Reading a Small Helical Binder Against a Bacterial Monooxygenase, Edit by Edit

The target is an antibiotic biosynthesis monooxygenase from bacteria, and the binder is a minibinder, a small helical protein of 91 residues. The structures and the binding effects described here are all computed, not measured, and whether any of these designs really binds is unknown.

Target sequence: MYGLIAKLTAVPNKREELIKILEEGTKNMPGCRSYILAKDAADENVVWVTEIWDRAESHDASLSLATVKDSVARAKPLIAGFEKVAVTNPVGGVGFPSAS

Starting design: MSEENVRKIRRLIRAFFETDDEKEEREIIKELRKIFEEEGYEETFEFFEKQLKKYKKKYKGSKKKRKKLANLFANVAAYYDDELFLKYFNI

Here is the predicted structure of the unmutated complex.
Amino acid sequence: MYGLIAKLTAVPNKREELIKILEEGTKNMPGCRSYILAKDAADENVVWVTEIWDRAESHDASLSLATVKDSVARAKPLIAGFEKVAVTNPVGGVGFPSAS
Amino acid sequence: MSEENVRKIRRLIRAFFETDDEKEEREIIKELRKIFEEEGYEETFEFFEKQLKKYKKKYKGSKKKRKKLANLFANVAAYYDDELFLKYFNI
Repeated sequence: MYGLIAKLTAVPNKREELIKILEEGTKNMPGCRSYILAKDAADENVVWVTEIWDRAESHDASLSLATVKDSVARAKPLIAGFEKVAVTNPVGGVGFPSAS
Repeated sequence: MSEENVRKIRRLIRAFFETDDEKEEREIIKELRKIFEEEGYEETFEFFEKQLKKYKKKYKGSKKKRKKLANLFANVAAYYDDELFLKYFNI
């Protein structure tokens, strides 16, 4: 499996709107097994994204989805910064998504 | 591009690589984005990329600094090109 951990920083007062846009745009992505958005506990502008995909190619292919493209375009002005913190190979744990 | 903004881009890129403070990094990105908006993408991109090539050579042996360079490019230059932004923000 292919995993991503990313840190997004929203422009002031726009974290909730950024989360809403990303939630809407990521609902139906082939090969996506988990896509979790979390608010940072200390920094009011920071959102964490934790992703699990069946393979890296599925994640790359998501760029071709009209819903993803639209969501990225709407999210762009709300993003003060972003970073892919880690690329991982998820192996297990409680709540680990099974192959369908 | 104005002489003032040329000097400001040079100072901001240098400061970005000298700081370890994430808050200061975000402010530098904000200021660089403002210059791109004031001067226009094409002219500013060419100059900005030329400056980053110098840092890419300087930091050839540092994975940390090369990652920091890629992060700066993604948040500033790719931000203003729809195809590049989509590729970098494929989170």

The starting design meets the target through helices 2, 4 and 5 and its last few residues. At the center is a mostly nonpolar patch, where the binder's Phe85, Leu86, Phe89 and Ile91 lie against target residues including Leu8, Val72, Ile79 and Phe82. Polar contacts surround it. The binder's Glu22 forms a salt bridge with the target's Lys7, Arg26 with Asp43, and Asp82 with Lys76. Arg33 and Asn75 use their side chains to hydrogen bond to the target's backbone at Ile79 and Phe82. Each design below edits the baseline, meaning the best design so far.

The first design makes two edits in helix 5, phenylalanine 85 to leucine and phenylalanine 89 to tyrosine. In the baseline, Phe85 touches the target's Val72, Lys76 and Phe82, while Phe89 reaches Leu8, Val72, Ile79 and Phe82. The pair is predicted to weaken binding, so the baseline stays. The model no longer places the binder with confidence, leaving no new contacts to read. One edit removes an aromatic ring and the other adds a polar hydroxyl to a greasy site, and either could plausibly hurt.

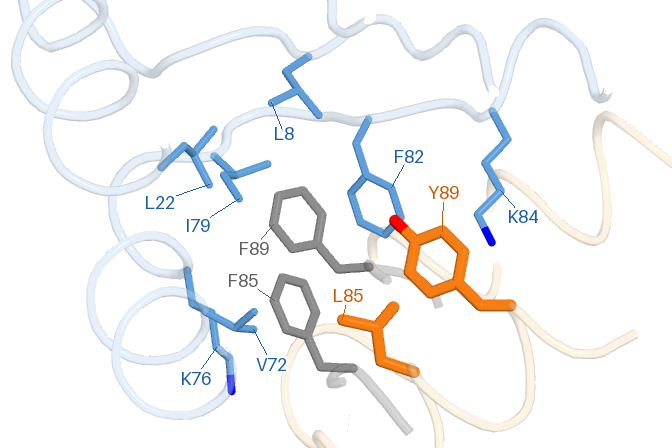
Phenylalanine 85 to leucine and phenylalanine 89 to tyrosine, laid onto the earlier design's pose, with the old side chains in gray, the new ones in orange and the target's residues, including Val72, Ile79 and Phe82, in blue. Throughout, dashed lines are the polar contacts of just the one model drawn; the text goes by what most predictions agree on, which may be fewer bonds.

The next design changes glutamate 22 to lysine in helix 2 and tyrosine 80 to leucine at the end of helix 4. Glu22 pairs with the target's Lys7 but also sits near the like-charged Glu83; Tyr80 only grazes Lys76. The modelled interaction gets weaker, and the baseline is kept. Lys22 now pairs with Glu83 in place of Lys7, and Leu80 still only grazes Lys76. Elsewhere, Arg26 loses Asp43, Arg33 loses its bond to the backbone of Ile79, and Asn90 loses its backbone bond to His59. Reversing the charge probably trades one salt bridge for another while upsetting its neighbors.

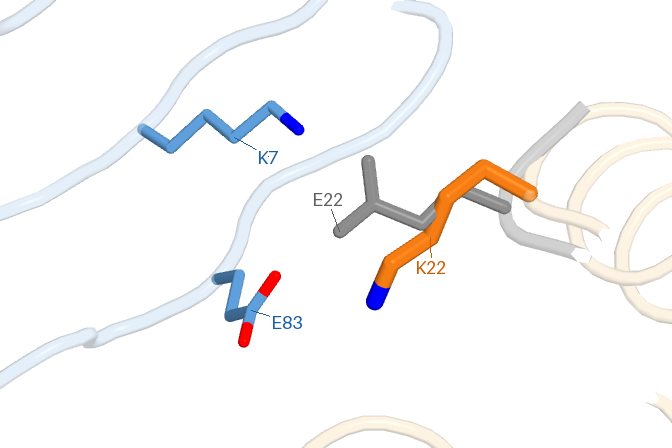
Glutamate 22 to lysine, beside the target's Lys7 and Glu83.

Four edits come together in the following design: tyrosine 79 to isoleucine, tyrosine 80 to arginine, phenylalanine 89 to valine and isoleucine 91 to histidine. Tyr79 hydrogen bonds to the target's Lys76 through both its backbone and its side chain, and Ile91 fills a nonpolar spot by Ala6, Val49 and Phe82 while its backbone bonds to Tyr35. Together the edits are predicted to strongly destabilize the complex, and the baseline does not move. No reliable placement emerges. The set takes away a hydroxyl and an aromatic ring and puts a polar side chain at a nonpolar spot, but the share of each loss cannot be told.

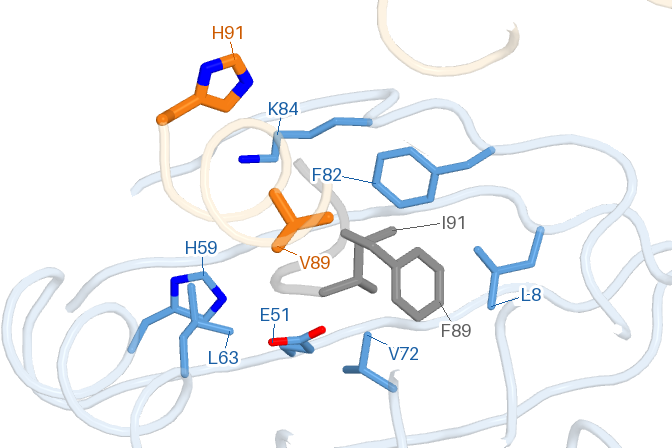
Phenylalanine 89 to valine and isoleucine 91 to histidine, near the target's Leu8, Val72 and Phe82.

Now two polar residues become nonpolar: arginine 33 to leucine in helix 2 and aspartate 82 to alanine in helix 5. Arg33 hydrogen bonds to the backbone of the target's Ile79, and Asp82 forms a salt bridge with Lys76. This design is expected to reduce affinity greatly, and the baseline remains. The model again finds no dependable pose. Neither leucine nor alanine can make the polar contact it replaces, which likely matters, though the two losses are not separated.

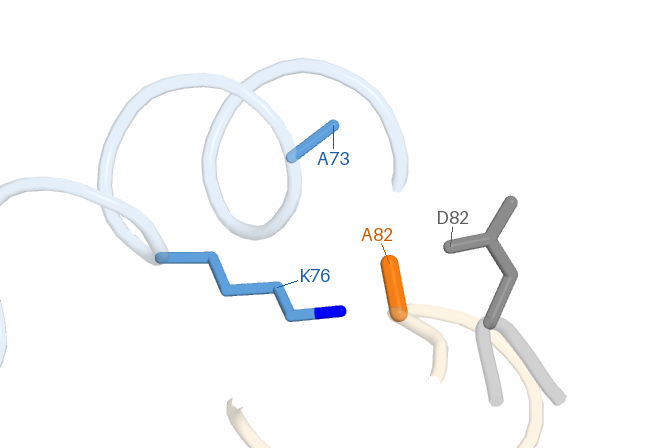
Aspartate 82 to alanine, facing the target's Lys76 and Ala73.

Another design changes isoleucine 29 to phenylalanine in helix 2, and leucine 69 to asparagine and asparagine 71 to leucine in helix 4. Ile29 lightly touches the target's Ala80, Asn71 lightly touches Phe82 and Glu83, and Leu69 is away from the target. The trio is predicted to strengthen binding and becomes the new baseline. Phe29 now rests against Gly81 and Leu71 against Glu83, while Asn69 still touches nothing on the target. The larger side chain at 29 and the nonpolar one at 71 may give firmer contact at the edge, but the edits were not tested apart.

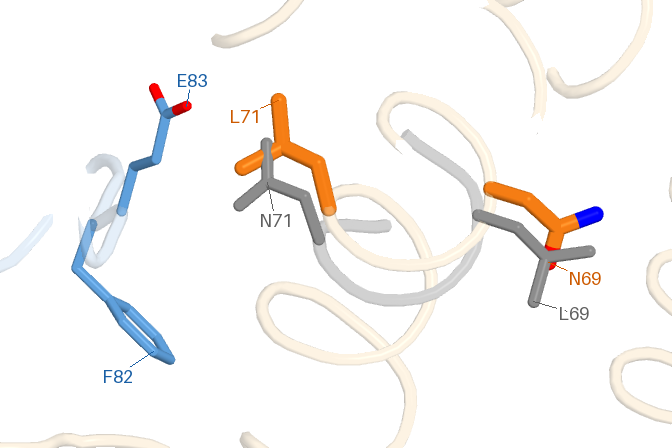
Leucine 69 to asparagine and asparagine 71 to leucine, with the target's Phe82 and Glu83.

From this baseline, one design changes asparagine 75 to isoleucine, phenylalanine 85 to glutamate and isoleucine 91 to tyrosine. Asn75 touches the target's Phe82 and hydrogen bonds to its backbone, Phe85 keeps its contacts with Val72, Lys76 and Phe82, and Ile91 here leans on Leu8 and Leu22. Binding is predicted to diminish sharply, and the baseline holds. The binder's position becomes uncertain. A charged glutamate in place of a nonpolar ring is a likely problem, and isoleucine's side chain cannot hydrogen bond as asparagine's does.

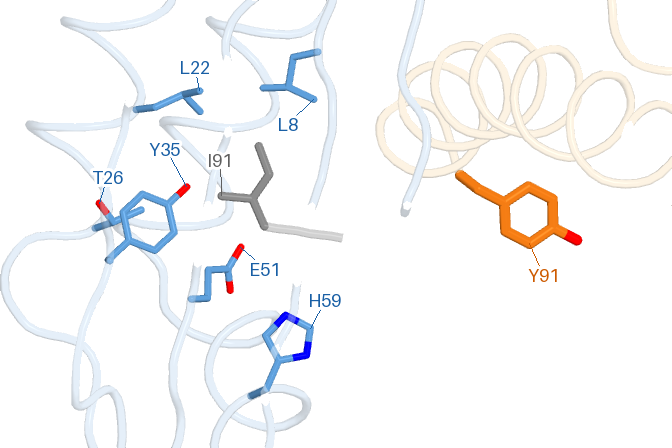
Isoleucine 91 to tyrosine, laid onto the earlier design's pose, around the target's Leu8, Leu22 and Tyr35.

Phenylalanine 29 to leucine, arginine 33 to histidine and aspartate 82 to glutamate make up the next set. Phe29 lies against the target's Gly81, Arg33 hydrogen bonds to the backbone of Ile79 and Ala80, and Asp82 pairs with Lys76. The complex is predicted to be strongly destabilized, so nothing carries forward. No trustworthy pose is found. Glutamate keeps the negative charge but is longer than aspartate, and histidine is shorter than arginine, so size may matter at both places as well as polarity.

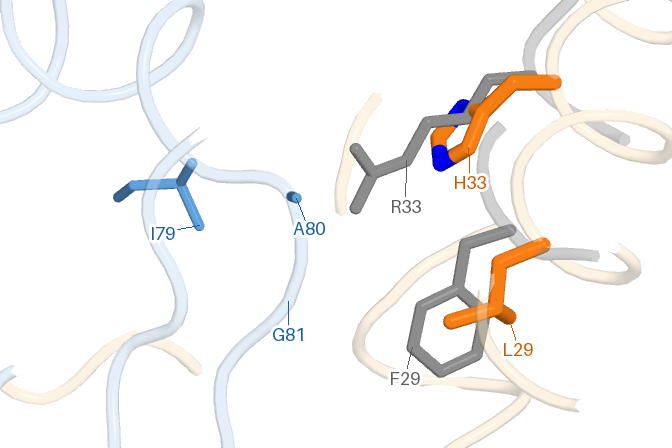
Phenylalanine 29 to leucine and arginine 33 to histidine, near the target's Ile79, Ala80 and Gly81.

The next design has four edits: phenylalanine 29 to isoleucine, leucine 71 to phenylalanine, phenylalanine 85 to leucine and asparagine 90 to aspartate. Phe29 and Leu71 touch the target's Gly81 and Glu83, Phe85 spans Val72, Lys76 and Phe82, and Asn90 in the tail touches His59 and Lys84. The modelled interaction weakens, and the baseline is unchanged. There are gains: Phe71 adds Phe82, Asn75 adds Gly81, and Asp90 forms a salt bridge with Lys84, hydrogen bonds to His59 and touches Leu4. But Ile29 only brushes Ala80, Leu85 loses Val72, and Asp82 loses its salt bridge with Lys76. The smaller side chains at 29 and 85 may cost more than the new charge pair returns.

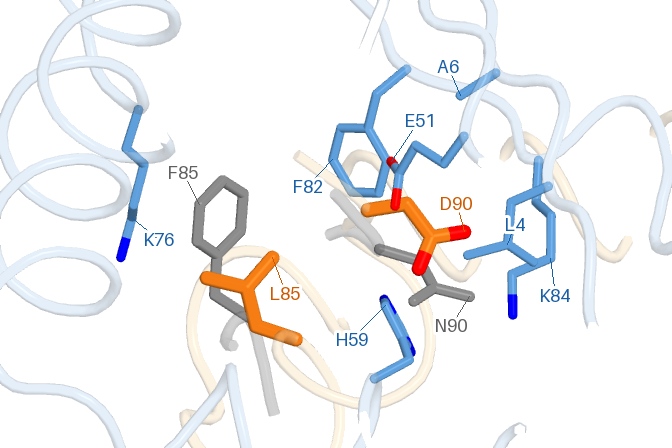
Asparagine 90 to aspartate and phenylalanine 85 to leucine, with the target's His59, Lys76, Phe82 and Lys84.

Two edits in helix 2 follow, arginine 26 to lysine and lysine 30 to leucine. Arg26 now touches only the target's Thr9, and Lys30 has no lasting contact. This pair is expected to enhance affinity, and it becomes the baseline. Lys26 touches Thr9, Ala80 and Gly81, Leu30 settles against Ala80, and Asn75 gains Gly81. A nonpolar leucine suits an alanine neighbor better than a charged lysine would, a likely part of the gain.

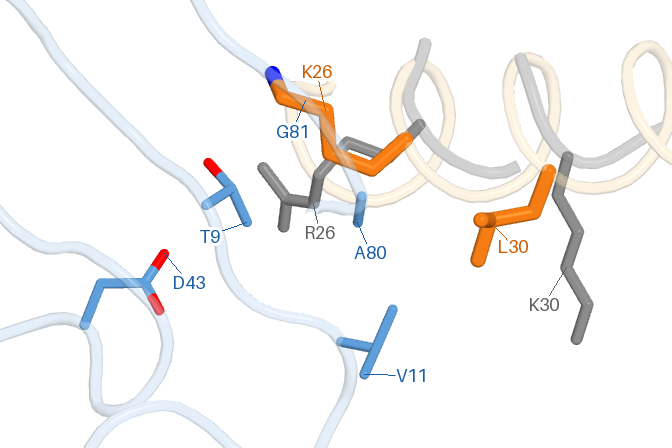
Arginine 26 to lysine and lysine 30 to leucine, beside the target's Thr9, Ala80 and Gly81.

The following design changes lysine 53 to glutamate, aspartate 81 to asparagine and phenylalanine 89 to tyrosine. Only Phe89 touches the target, at Leu8, Val72, Ile79 and Phe82. Binding is predicted to weaken, and the baseline stands. Tyr89 keeps Val72 and Ile79 but loses Leu8 and Phe82, while the other two positions still make no contact. The added hydroxyl probably fits this nonpolar pocket poorly.

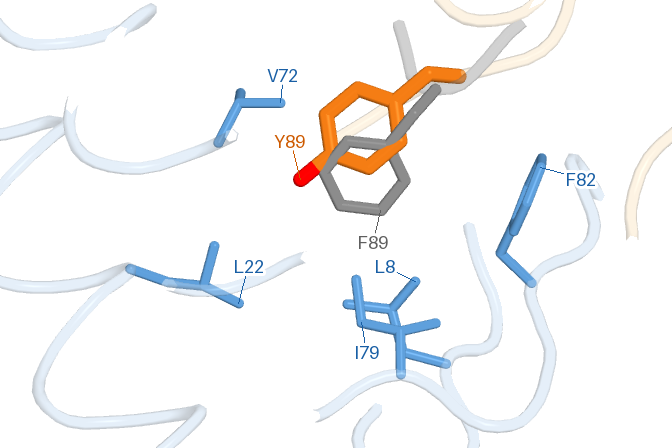
Phenylalanine 89 to tyrosine, among the target's Leu8, Val72, Ile79 and Phe82.

In helix 2, glutamate 22 changes to aspartate and phenylalanine 29 to threonine. Glu22 holds its salt bridge with the target's Lys7, and Phe29 its contact with Gly81. The two edits are predicted to destabilize the complex, and the baseline persists. Asp22 still pairs with Lys7 but now sits near the like-charged Asp43. Thr29 just brushes Ala80, although Arg33 gains contact there. The smaller, more polar threonine likely gives up useful surface.

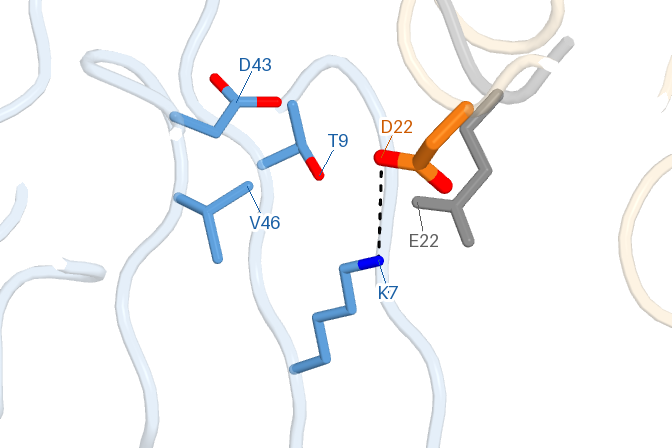
Glutamate 22 to aspartate, with the target's Lys7 and Asp43.

Next come valine 6 to lysine in helix 1, phenylalanine 89 to tyrosine and asparagine 90 to glutamine. Val6 is away from the target, and Phe89 sits in its nonpolar pocket. Asn90 touches the target's Leu63, hydrogen bonds to Lys84 and makes a backbone bond to His59. The set is predicted to diminish binding and is not kept. Tyr89 holds only Phe82, Gln90 merely skims Leu4, His59 and Lys84, and Lys6 stays clear. The polar hydroxyl at 89 is again a plausible cost, but the change at 90 is mixed in with it.

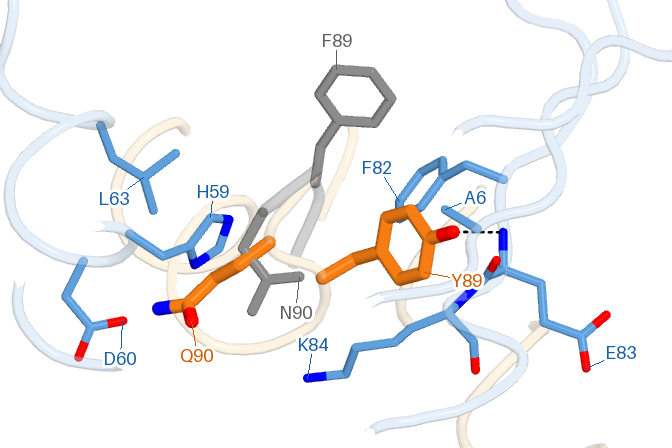
Phenylalanine 89 to tyrosine and asparagine 90 to glutamine, near the target's His59, Leu63, Phe82 and Lys84.

Lysine 67 to arginine, leucine 71 to asparagine and phenylalanine 89 to valine are combined next. Lys67 forms a salt bridge with the target's Glu83, Leu71 rests on the same residue, and Phe89 reaches across its pocket. The modelled interaction becomes weaker, and the baseline is retained. Arg67 makes no lasting contact despite its matching charge, Asn71 touches Phe82 and Glu83 only faintly, and Val89 keeps Phe82 alone. Valine is probably too small to cover what phenylalanine covers.

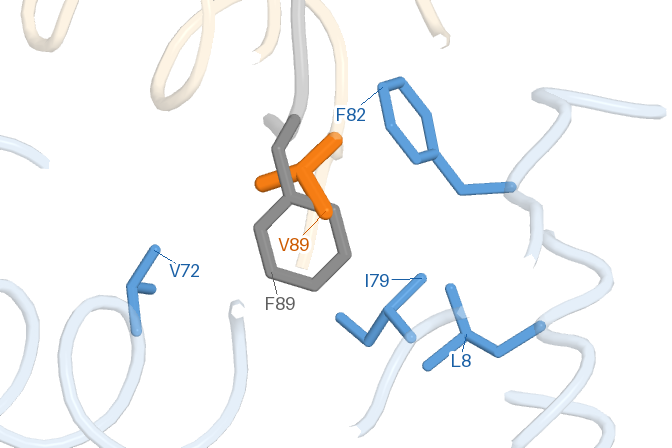
Phenylalanine 89 to valine, facing the target's Leu8, Val72, Ile79 and Phe82.

The next design changes alanine 15 to arginine, tyrosine 80 to glutamine, aspartate 81 to asparagine and asparagine 90 to glutamine. The first three have no steady contact; Asn90 meets the target's Leu63, Lys84 and His59 as before. Together they are predicted to boost binding, and they form the new baseline. Gln90 keeps Leu63 and the hydrogen bond to Lys84 but loses the backbone bond to His59. Asn81 lightly touches Lys76, while Arg15 and Gln80 touch nothing. These contacts do not explain the improvement.

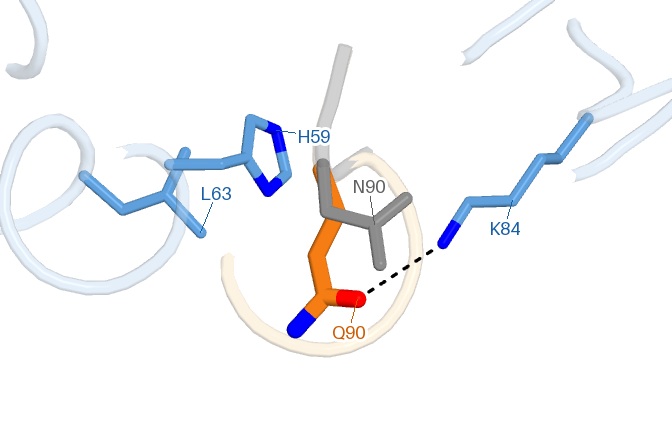
Asparagine 90 to glutamine, beside the target's His59, Leu63 and Lys84.

Lysine 26 to leucine and phenylalanine 89 to valine are paired in another design. Lys26 touches the target's Thr9, Ala80 and Gly81, and Phe89 its usual four partners. The pair is predicted to weaken binding greatly, and the baseline stays put. The whole binder shifts. Leu26 makes no steady contact, Val89 keeps only Phe82, Asn75 loses Gly81, Tyr79 loses its backbone bond to Lys76, and Phe85 loses Phe82. Smaller side chains at both places may leave the binder poorly anchored.

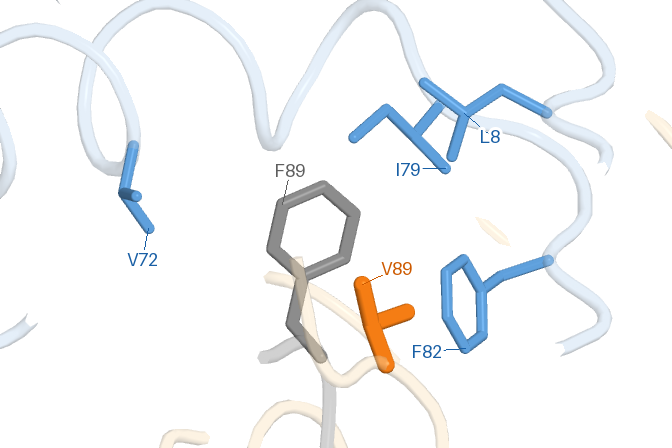
Phenylalanine 89 to valine, with the target's Leu8, Val72, Ile79 and Phe82.

One design restores arginine at lysine 26 and changes tyrosine 88 to tryptophan and phenylalanine 89 to leucine. Tyr88 touches the target's Phe82. Affinity is expected to fall steeply, so the baseline is not replaced. Arg26 keeps only Thr9, Trp88 barely meets Phe82, and Leu89 loses Leu8. Leu86 gains Leu63 and Gln90 gains contact with Lys84, yet Leu30 loses Ala80, and Ile91 loses Ala6 and its backbone bond to Tyr35. The bulkier tryptophan may disturb its surroundings, but three edits are entangled.

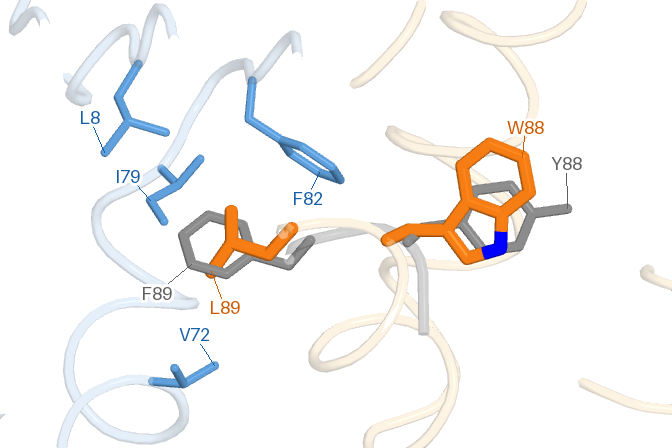
Phenylalanine 89 to leucine and tyrosine 88 to tryptophan, around the target's Leu8, Val72, Ile79 and Phe82.

Phenylalanine 29 to leucine and isoleucine 91 to phenylalanine come next. Phe29 rests on the target's Gly81, and Ile91 sits among Ala6, Leu8, Val49 and Phe82, its backbone bonded to Tyr35. The complex is predicted to be heavily destabilized, and the baseline survives. Leu29 makes only slight contact with Ala80 and Gly81. Phe91 keeps Phe82 alone, and its backbone bonds to His59 instead. Ala74 and Phe85 lose Phe82, and Gln90 loses its hydrogen bond to Lys84. Phenylalanine is probably too large for isoleucine's place in the tail.

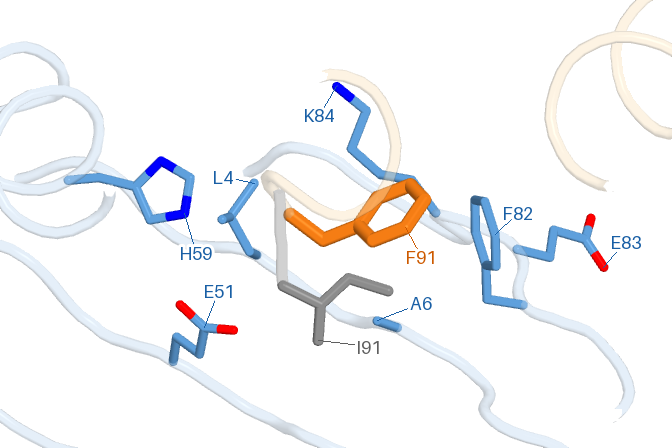
Isoleucine 91 to phenylalanine, near the target's Ala6, His59, Phe82 and Lys84.

The next design changes leucine 30 to isoleucine, phenylalanine 85 to tryptophan and phenylalanine 89 to histidine. Leu30 lies on the target's Ala80, and the two phenylalanines cover the central patch. Binding is predicted to drop by a large margin, leaving the baseline as it was. The model cannot settle the complex. Tryptophan is bulkier than phenylalanine and histidine more polar, so both probably suit the patch less well.

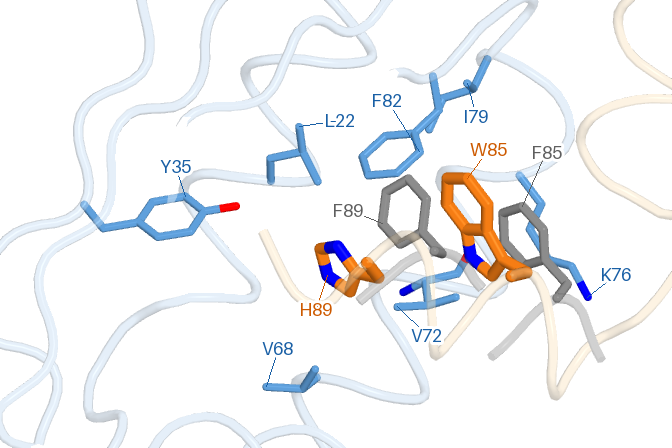
Phenylalanine 85 to tryptophan and phenylalanine 89 to histidine, with the target's Val72, Lys76, Ile79 and Phe82.

Another design changes tyrosine 79 to phenylalanine, aspartate 82 to isoleucine, phenylalanine 89 to methionine and isoleucine 91 to valine. Tyr79 and Asp82 both engage the target's Lys76, while Phe89 and Ile91 fill nonpolar sites. The modelled interaction becomes far weaker, and the baseline is kept. Phe79 retains its backbone bond but loses the side-chain one. Ile82 loses the salt bridge and only brushes Val72. Met89 loses Val72, and Val91 keeps Ala6 but moves its backbone bond from Tyr35 to His59. Gln90 gains His59, while Asn75 loses Gly81. Losing polar groups near a charged lysine is a likely part of the cost.

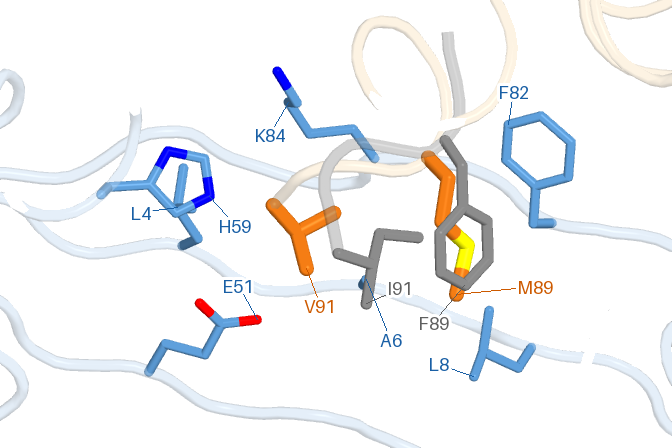
Isoleucine 91 to valine and phenylalanine 89 to methionine, beside the target's Ala6, Leu8, His59 and Phe82.

That was the last design, and the best is the baseline set by the arginine 15, glutamine 80, asparagine 81 and glutamine 90 edits. It also carries phenylalanine 29, asparagine 69, leucine 71, lysine 26 and leucine 30, and it is predicted to bind far more strongly than the start.

Final design: MSEENVRKIRRLIRRFFETDDEKEEKEIFLELRKIFEEEGYEETFEFFEKQLKKYKKKYKGSKKKRKKNALLFANVAAYQNDELFLKYFQI

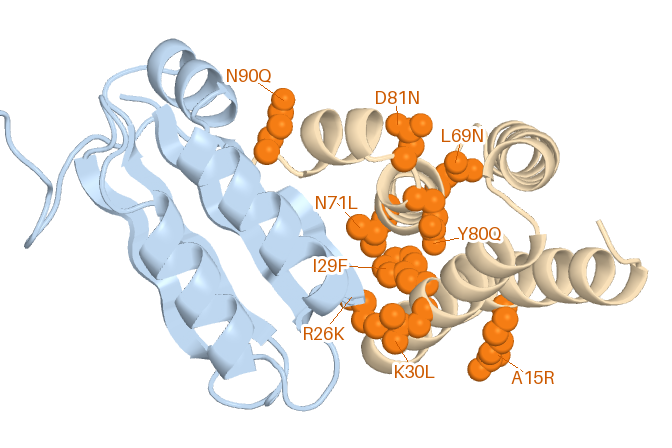
The whole final complex, with the target in pale blue, the binder in pale orange and the side chains that differ from the start as orange spheres.

What does this target want from a binder? The predictions favor a nonpolar core, ringed by well-placed polar contacts. Phenylalanine is favored at 89, against the target's Leu8, Val72, Ile79 and Phe82: tyrosine, valine, leucine, histidine and methionine all appear in weaker designs. The tyrosine case is the clearest, since in one design the other edits touched nothing. Phenylalanine is also favored at 85, where leucine, glutamate and tryptophan fared worse, always in company. At 91, isoleucine fits best so far; histidine, tyrosine, phenylalanine and valine all came in losing combinations.

Around that core, the predictions favor keeping Asp82 and Tyr79 for the target's Lys76, Arg33 and Asn75 for its exposed backbone, and Glu22 for Lys7. Lys67 pairs with Glu83, a contact arginine did not keep. Along helix 2, lysine at 26, phenylalanine at 29 and leucine at 30 suit the stretch around Ala80 and Gly81, and leucine at 71 suits the edge by Glu83. Glutamine at 90 is less certain, having appeared in both a weaker and a stronger design.

The things to avoid are polar or undersized side chains in the central pocket, oversized ones at 85 and 91, and the loss of the polar partners of Lys76 and the Ile79 backbone. Most edits were tested in groups, so these are preferences to test one at a time, not settled rules.